# Side-chain swaps in a nanobody against an MmcQ/YjbR family protein

The target is an MmcQ/YjbR family DNA-binding protein from Amycolatopsis.

Target sequence: MLEPAEVRRIAMALPEVTEAGEGTTPCFQVRRRTFAALVADGTRAHLHLKEADVRAAVEEDPAVFSGQIRQRRLLLEVDLATVDPELFRGLTERAWAWRAPRRLADAGGR

Starting nanobody, numbered sequentially like the target: QVQLVESGGGLVQAGGSLRLSCAASGRTLIFANIGWFRQAPGKEREFVAVVSWDDGSTDYAHSVKGRFTISRDNAKNTVYLQMNSLKPEDTAVYYCAVNYSGSSREPYQYWGQGTQVTVSS

Every structure and outcome here is computed, and none has been measured in a laboratory.

## Phe31Ser + Asp54Ile

The binder's Phe31, in CDR1, rests against target Asp53, Ala57, Leu87, Leu91 and Arg94, while Asp54, in CDR2, only grazes target Arg110. With these swaps, the binder is predicted to underperform the working design, which for now is the starting nanobody. No reliable pose emerges. Small, polar serine probably leaves a largely hydrophobic patch uncovered, though isoleucine may also contribute.

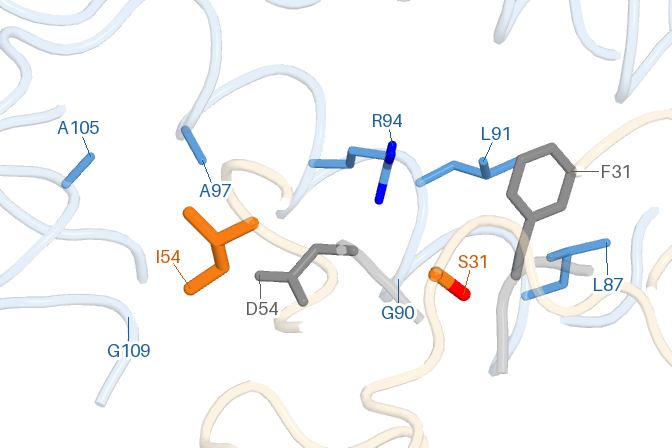
Phe31Ser + Asp54Ile near target Leu87, Leu91 and Arg94, with old side chains gray, new ones orange and target residues blue. Only one of the repeated predictions is pictured each time, with dashes for its possible hydrogen bonds; a bond that most other predictions lack is treated as absent in the text.

## Phe31Leu + Tyr110Trp

This candidate changes the Phe31 ring along with CDR3's Tyr110, which hydrogen-bonds to target Asp84. Predicted binding goes down, and the binder's placement is uncertain. Leucine is hydrophobic but lacks a flat aromatic face, and tryptophan lacks tyrosine's hydroxyl, so either could be responsible.

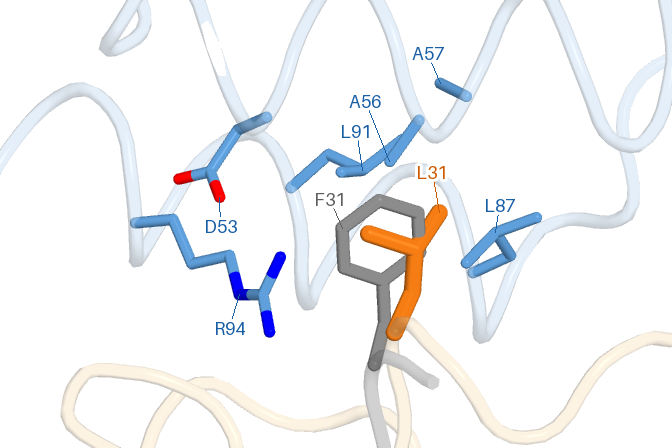
Phe31Leu beside target Ala57, Leu87, Leu91 and Arg94.

## Phe31Leu + Ser101Gly

Here the same swap at Phe31 accompanies one at CDR3's Ser101, which brushes target Gly90 and Glu93. The pair renders the binder less potent in the prediction, with no dependable pose. Leucine has now fared poorly with different partners, suggesting that hydrophobicity alone is insufficient, although glycine could also loosen CDR3.

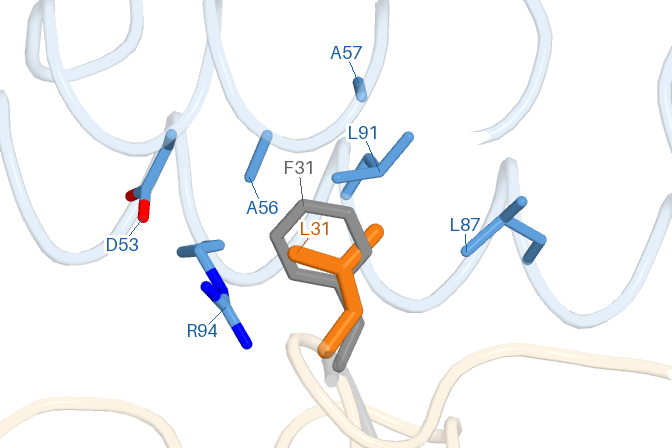
Phe31Leu among target Asp53, Ala56, Ala57 and Leu91.

## Arg27Asn + Phe31Tyr

CDR1's Arg27 forms a salt bridge with target Asp61, and Phe31 lies against the target's leucines. If the binder takes on these swaps, its engagement will likely be impaired. The model cannot place it with confidence. Asparagine gives up the positive charge, while tyrosine adds a hydroxyl that may be costly to bury.

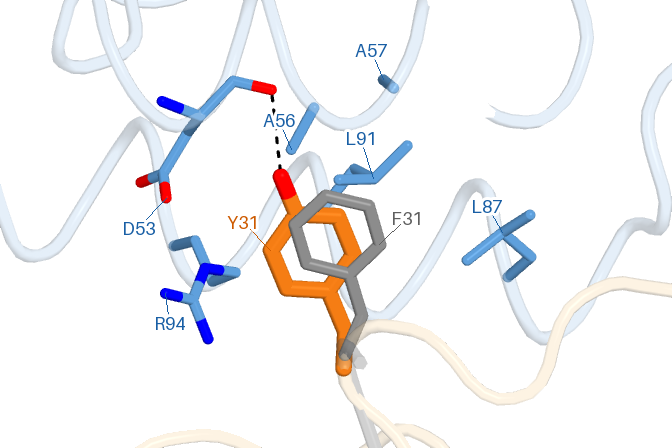
Phe31Tyr near target Asp53, Ala57, Leu87 and Leu91.

## Trp53Asp + Ser101Lys

The binder's Trp53, in CDR2, leans on target Arg94, and Ser101 sits lightly by target Gly90 and Glu93. The candidate bearing these swaps underperforms the working design in the prediction, and its pose is unresolved. Both new charges look complementary to nearby target residues, but charge pairing requires suitable geometry and may not repay the loss of a large ring.

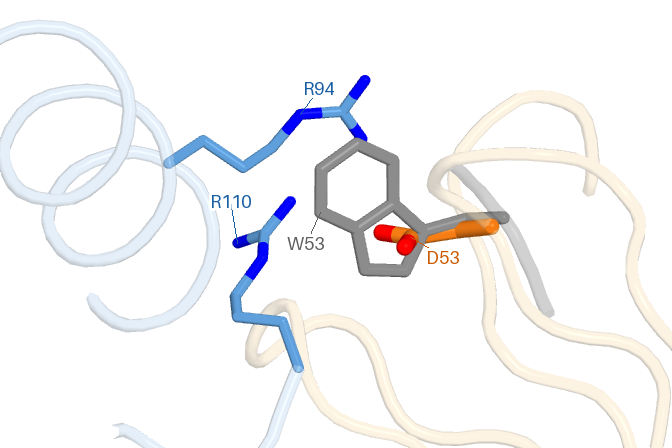
Trp53Asp, overlaid on the earlier design's pose, with target Arg94 and Arg110.

## Phe31Tyr + Ser101Arg

Phe31 covers the patch around target Leu91, while Ser101 makes only glancing contact near target Glu93. As a result of these swaps, predicted affinity is lost, and no trustworthy pose remains. Tyrosine again appears in a weaker candidate, consistent with an unwelcome hydroxyl, but bulky arginine could also crowd the interface.

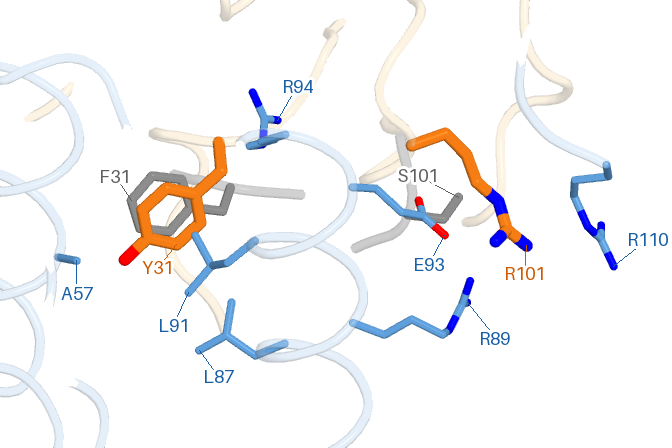
Phe31Tyr + Ser101Arg with target Leu87, Leu91, Glu93 and Arg94.

## Phe31Asn + Asp54Tyr

These swaps replace the broadly packed Phe31 and the peripheral Asp54, near target Arg110. As long as they are included, the binder is expected to trail the working design. Its position is unclear. Asparagine's amide is probably a poor match for the target's leucines, and a ring added elsewhere does not appear to compensate.

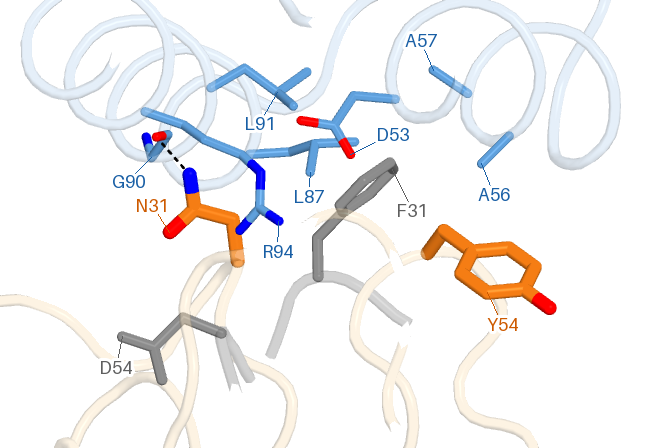
Phe31Asn + Asp54Tyr near target Ala57, Leu87, Leu91 and Arg94.

## Phe31Asn + Asp54Glu

The same swap at Phe31 now comes with a longer acid in place of Asp54, which skims target Arg110. Computed binding falls, again without a credible pose. Because aspartate to glutamate is a mild change at a marginal contact, losing the phenyl ring is the likelier cause.

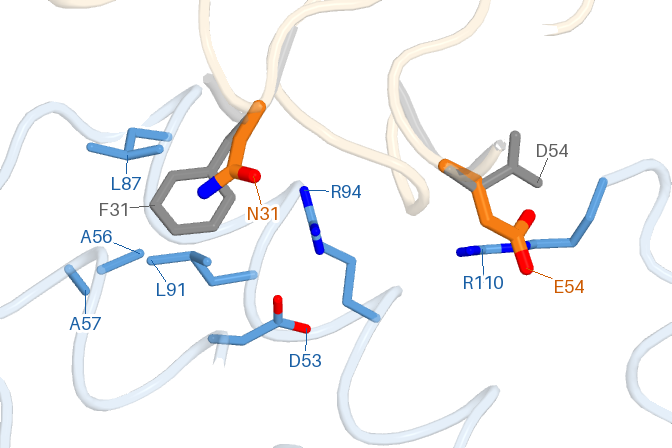
Phe31Asn + Asp54Glu, overlaid on the earlier design's pose, with target Leu87, Leu91, Arg94 and Arg110.

## Trp53Tyr + Tyr100Asp

Trp53 touches target Arg94, and CDR3's Tyr100 lies against target Leu87. These swaps make the binder a less potent partner in the model, which settles on no pose. Position 53 stays aromatic, so suspicion falls more on aspartate, which brings a charge to a leucine and lies near acidic target residues.

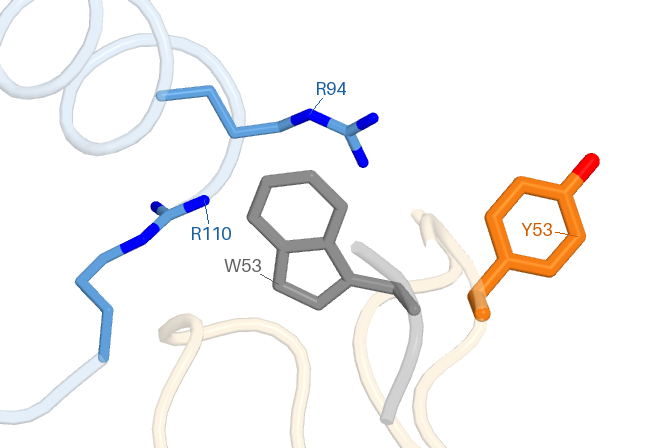
Trp53Tyr, overlaid on the earlier design's pose, with target Arg94 and Arg110.

## Tyr100Val + Tyr110Lys

Tyr100 covers target Leu87, and Tyr110 hydrogen-bonds to target Asp84. With both replaced, engagement will likely be weakened. The docking is too uncertain to read new contacts. Valine may be too short to replace the ring, and lysine's possible attraction to the aspartate does not rescue the pair.

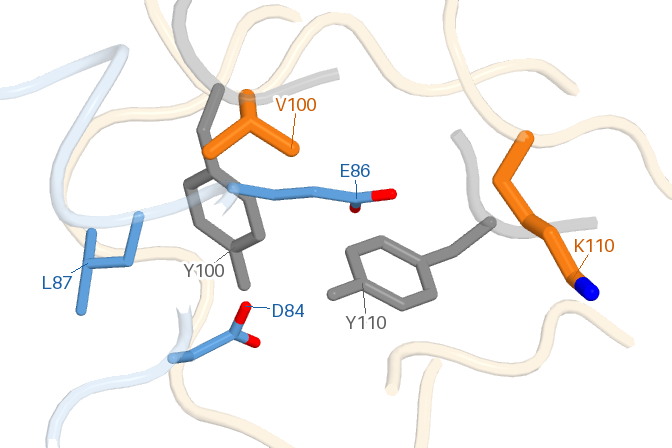
Tyr100Val + Tyr110Lys beside target Asp84, Glu86 and Leu87.

## Tyr100Lys + Tyr110Trp

The same tyrosines, facing target Leu87 and Asp84 respectively, receive different replacements. This candidate is predicted to fall short of the working design and has no convincing pose. Flexible lysine may cover leucine poorly, and tryptophan may miss the hydrogen bond. Nothing has been carried forward so far.

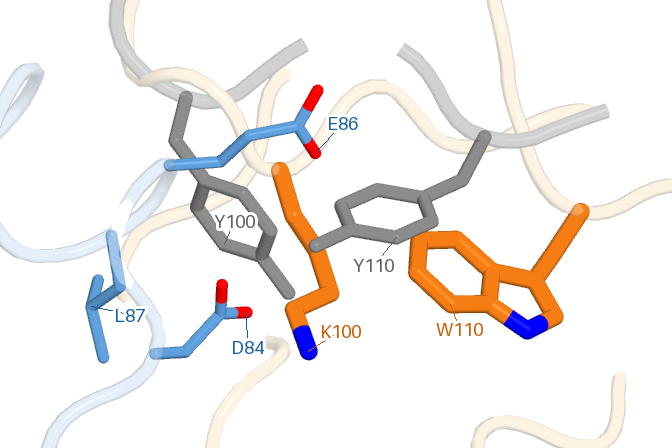
Tyr100Lys + Tyr110Trp beside target Asp84, Glu86 and Leu87.

## Ile30Ser + Gly102Ile

CDR1's Ile30 touches target Ala56, and CDR3's Gly102 makes a backbone hydrogen bond to target Glu93. These swaps bring a large gain in predicted affinity, and the candidate becomes the working design.

Ser30 now nestles against target Glu60 and hydrogen-bonds to it, including through the backbone. Ile102 keeps the bond to target Glu93 and adds packing against that residue and Arg94. The binder's Phe31 and Tyr100 also gain backbone hydrogen bonds to target Arg94.

Serine's hydroxyl plausibly suits the carboxylate, while isoleucine can cover the nonpolar stems of long charged side chains, which glycine cannot do. Their separate contributions are unknown.

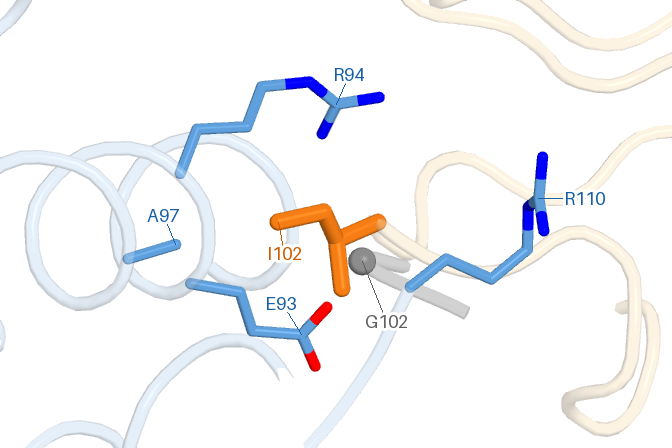
Gly102Ile with target Glu93, Arg94, Ala97 and Arg110.

## Arg27Pro + Ser101Thr

In the new working design, Arg27 still pairs with target Asp61, and Ser101 grazes target Gly90, Glu93 and Arg94. With these swaps included, the binder is predicted to bind less well.

The pose shifts: Pro27 meets target Asp84, and Thr101 presses on target Glu93. Binder Thr28 reaches target Leu87 and binder Asp54 forms a salt bridge with target Arg94, but that arginine loses Trp53's packing and Tyr100's backbone bond. The new contacts apparently do not make up for those surrendered.

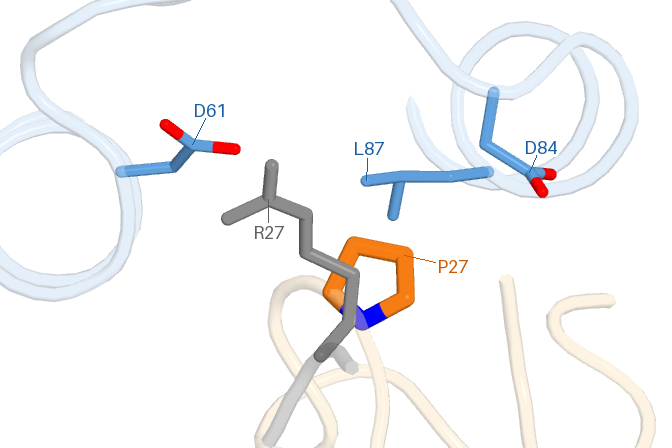
Arg27Pro with target Asp61, Asp84 and Leu87.

## Arg27Ser + Tyr100Trp

Arg27 supplies the salt bridge to target Asp61, while Tyr100 lies on target Glu86 and Leu87 and bonds through its backbone to Arg94. Modelled binding declines.

Trp100 keeps tyrosine's contacts, and binder Tyr110 gains packing on target Asp84, but Ser27 finds no stable partner. Binder Ser30 also loses a hydrogen bond to target Glu60, and Phe31 leaves target Leu87. Removing the arginine may loosen CDR1, though the larger ring could also disturb it.

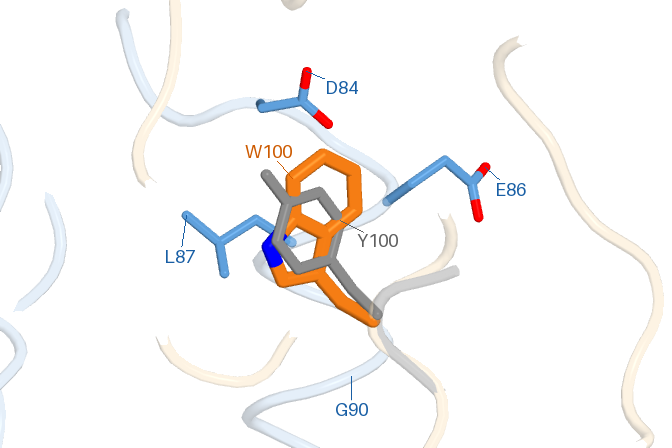
Tyr100Trp with target Asp84, Glu86, Leu87 and Gly90.

## Thr28Ser + Ile102Gln

CDR1's Thr28 touches and hydrogen-bonds to target Glu60, and Ile102 rests on target Glu93 and Arg94. These swaps render the binder far less potent in the prediction, leaving no reliable pose. Serine retains a hydroxyl but drops a methyl group, and glutamine replaces a branched hydrocarbon with a flexible polar chain. Lost nonpolar packing at either site could explain the drop.

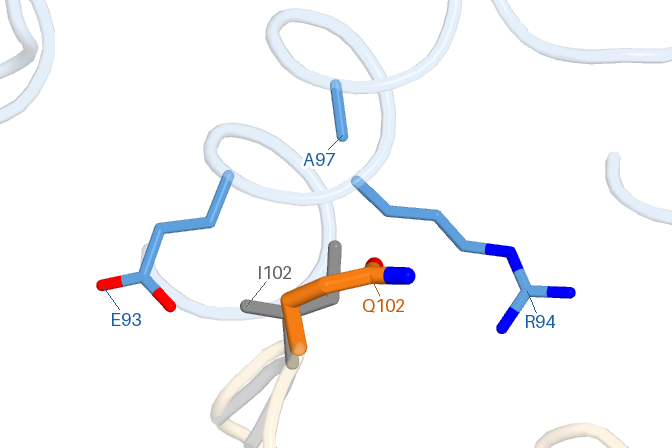
Ile102Gln near target Glu93, Arg94 and Ala97.

## Phe31Asp + Trp53Glu

Phe31 now spans target Asp53, Ala56, Ala57, Leu87, Leu91 and Arg94, and binder Trp53 also touches that arginine. If the binder takes on these acids, its engagement will likely be severely impaired. The model finds no secure placement. Both rings vanish, and Asp31 would put a carboxylate among leucines and near target Asp53, probably at a steep cost.

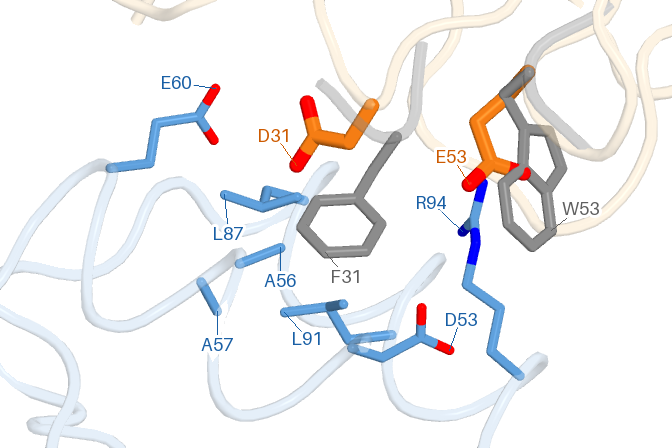
Phe31Asp + Trp53Glu, overlaid on the earlier design's pose, with target Asp53, Leu87, Leu91 and Arg94.

## Ser103Ala + Gln109Asp

In CDR3, Ser103 has no lasting target contact, and Gln109 lies against target Glu86. The candidate bearing these swaps is predicted to perform far below the working design, with its pose undetermined. Repulsion between aspartate and that glutamate is plausible, although alanine might alter the loop's shape.

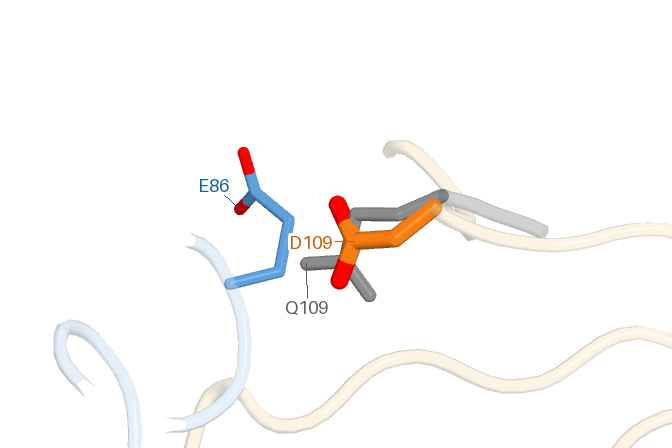
Gln109Asp beside target Glu86.

## Asp54Asn + Gln109Pro

Asp54 now has no consistent target partner, while Gln109 touches target Glu86. As a result of these swaps, predicted affinity is gained, and this candidate becomes the working design.

Asn54 remains out of steady contact, and Pro109 keeps the packing on target Glu86. Binder Tyr110 gains packing on target Asp84, while Trp53 lets go of target Arg94. These contacts do not fully explain the gain. Proline may stiffen CDR3, and removing a negative charge may suit this acid-rich surface.

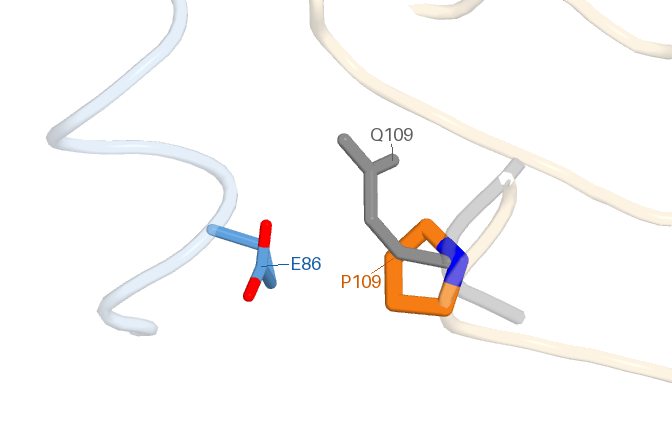
Gln109Pro beside target Glu86.

## Ile102Gly + Pro109Trp

Ile102 now lies against target Glu93, Arg94 and Arg110, keeping its backbone bond to Glu93, and Pro109 touches target Glu86. With these swaps included, the binder is expected to fall far behind the working design. No dependable pose survives. Returning to glycine removes side-chain packing, while tryptophan adds bulk and releases proline's backbone constraint, so both may contribute.

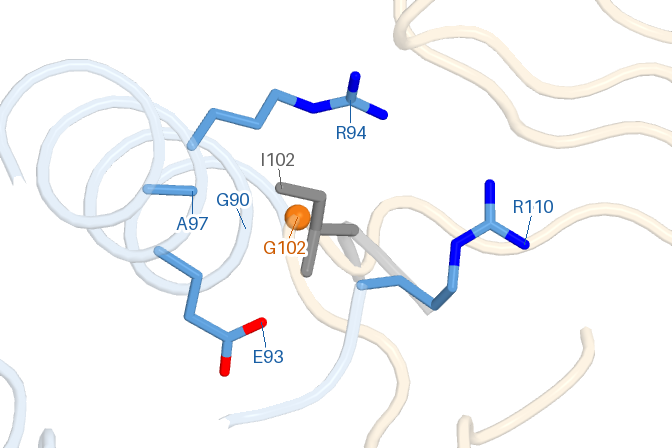
Ile102Gly with target Gly90, Glu93, Arg94 and Arg110.

## The resulting design

The best design carries Ile30Ser + Asp54Asn + Gly102Ile + Gln109Pro. It is predicted to bind far better than the starting nanobody, with moderate confidence in the modelled interface.

Final sequence: QVQLVESGGGLVQAGGSLRLSCAASGRTLSFANIGWFRQAPGKEREFVAVVSWNDGSTDYAHSVKGRFTISRDNAKNTVYLQMNSLKPEDTAVYYCAVNYSISSREPYPYWGQGTQVTVSS

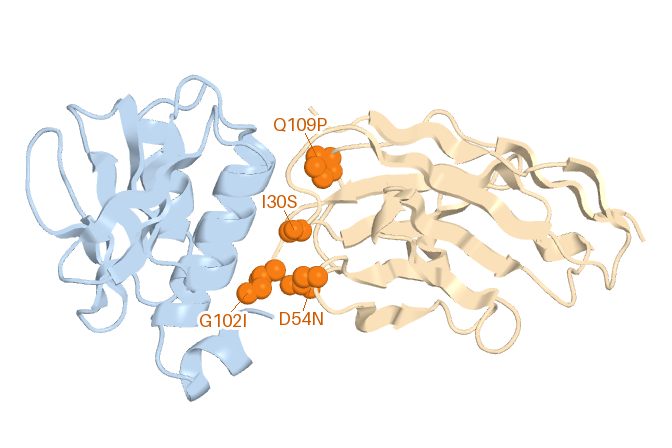
The whole final complex, with the target pale blue, the binder pale orange and side chains that differ from the start as orange spheres.

## What this target wants from a binder

The predictions favor an interface carried by CDR1 and CDR3, though every swap was paired, so preferences at single positions are inferences.

In CDR1, they favor phenylalanine at 31, covering the patch around target Ala57, Leu87 and Leu91. Every candidate replacing it fares worse, even with leucine or tyrosine. Small hydroxyl-bearing residues, Thr28 and Ser30, suit target Glu60. Arg27 is worth keeping near target Asp61, although it ends up packing there without a salt bridge.

In CDR3, they favor Tyr100 over target Glu86 and Leu87, and a branched hydrophobic residue, Ile102, against target Glu93, Arg94 and Arg110. Small serines fit on either side of it: in the final model, Ser101 hydrogen-bonds to target Glu93 and Arg94, and Ser103 bonds backbone to backbone with target Arg110. Compact, uncharged Pro109 suits target Glu86, and Tyr110 offers target Asp84 both a ring and a hydrogen bond. CDR2 makes no steady contact in the final model, and neutral Asn54 is accommodated.

The predictions argue against acids at binder positions 31, 53, 100 and 109, long basic side chains at 101, and glycine or glutamine at 102. They also discourage trading a well-packed ring for a charge that merely looks complementary.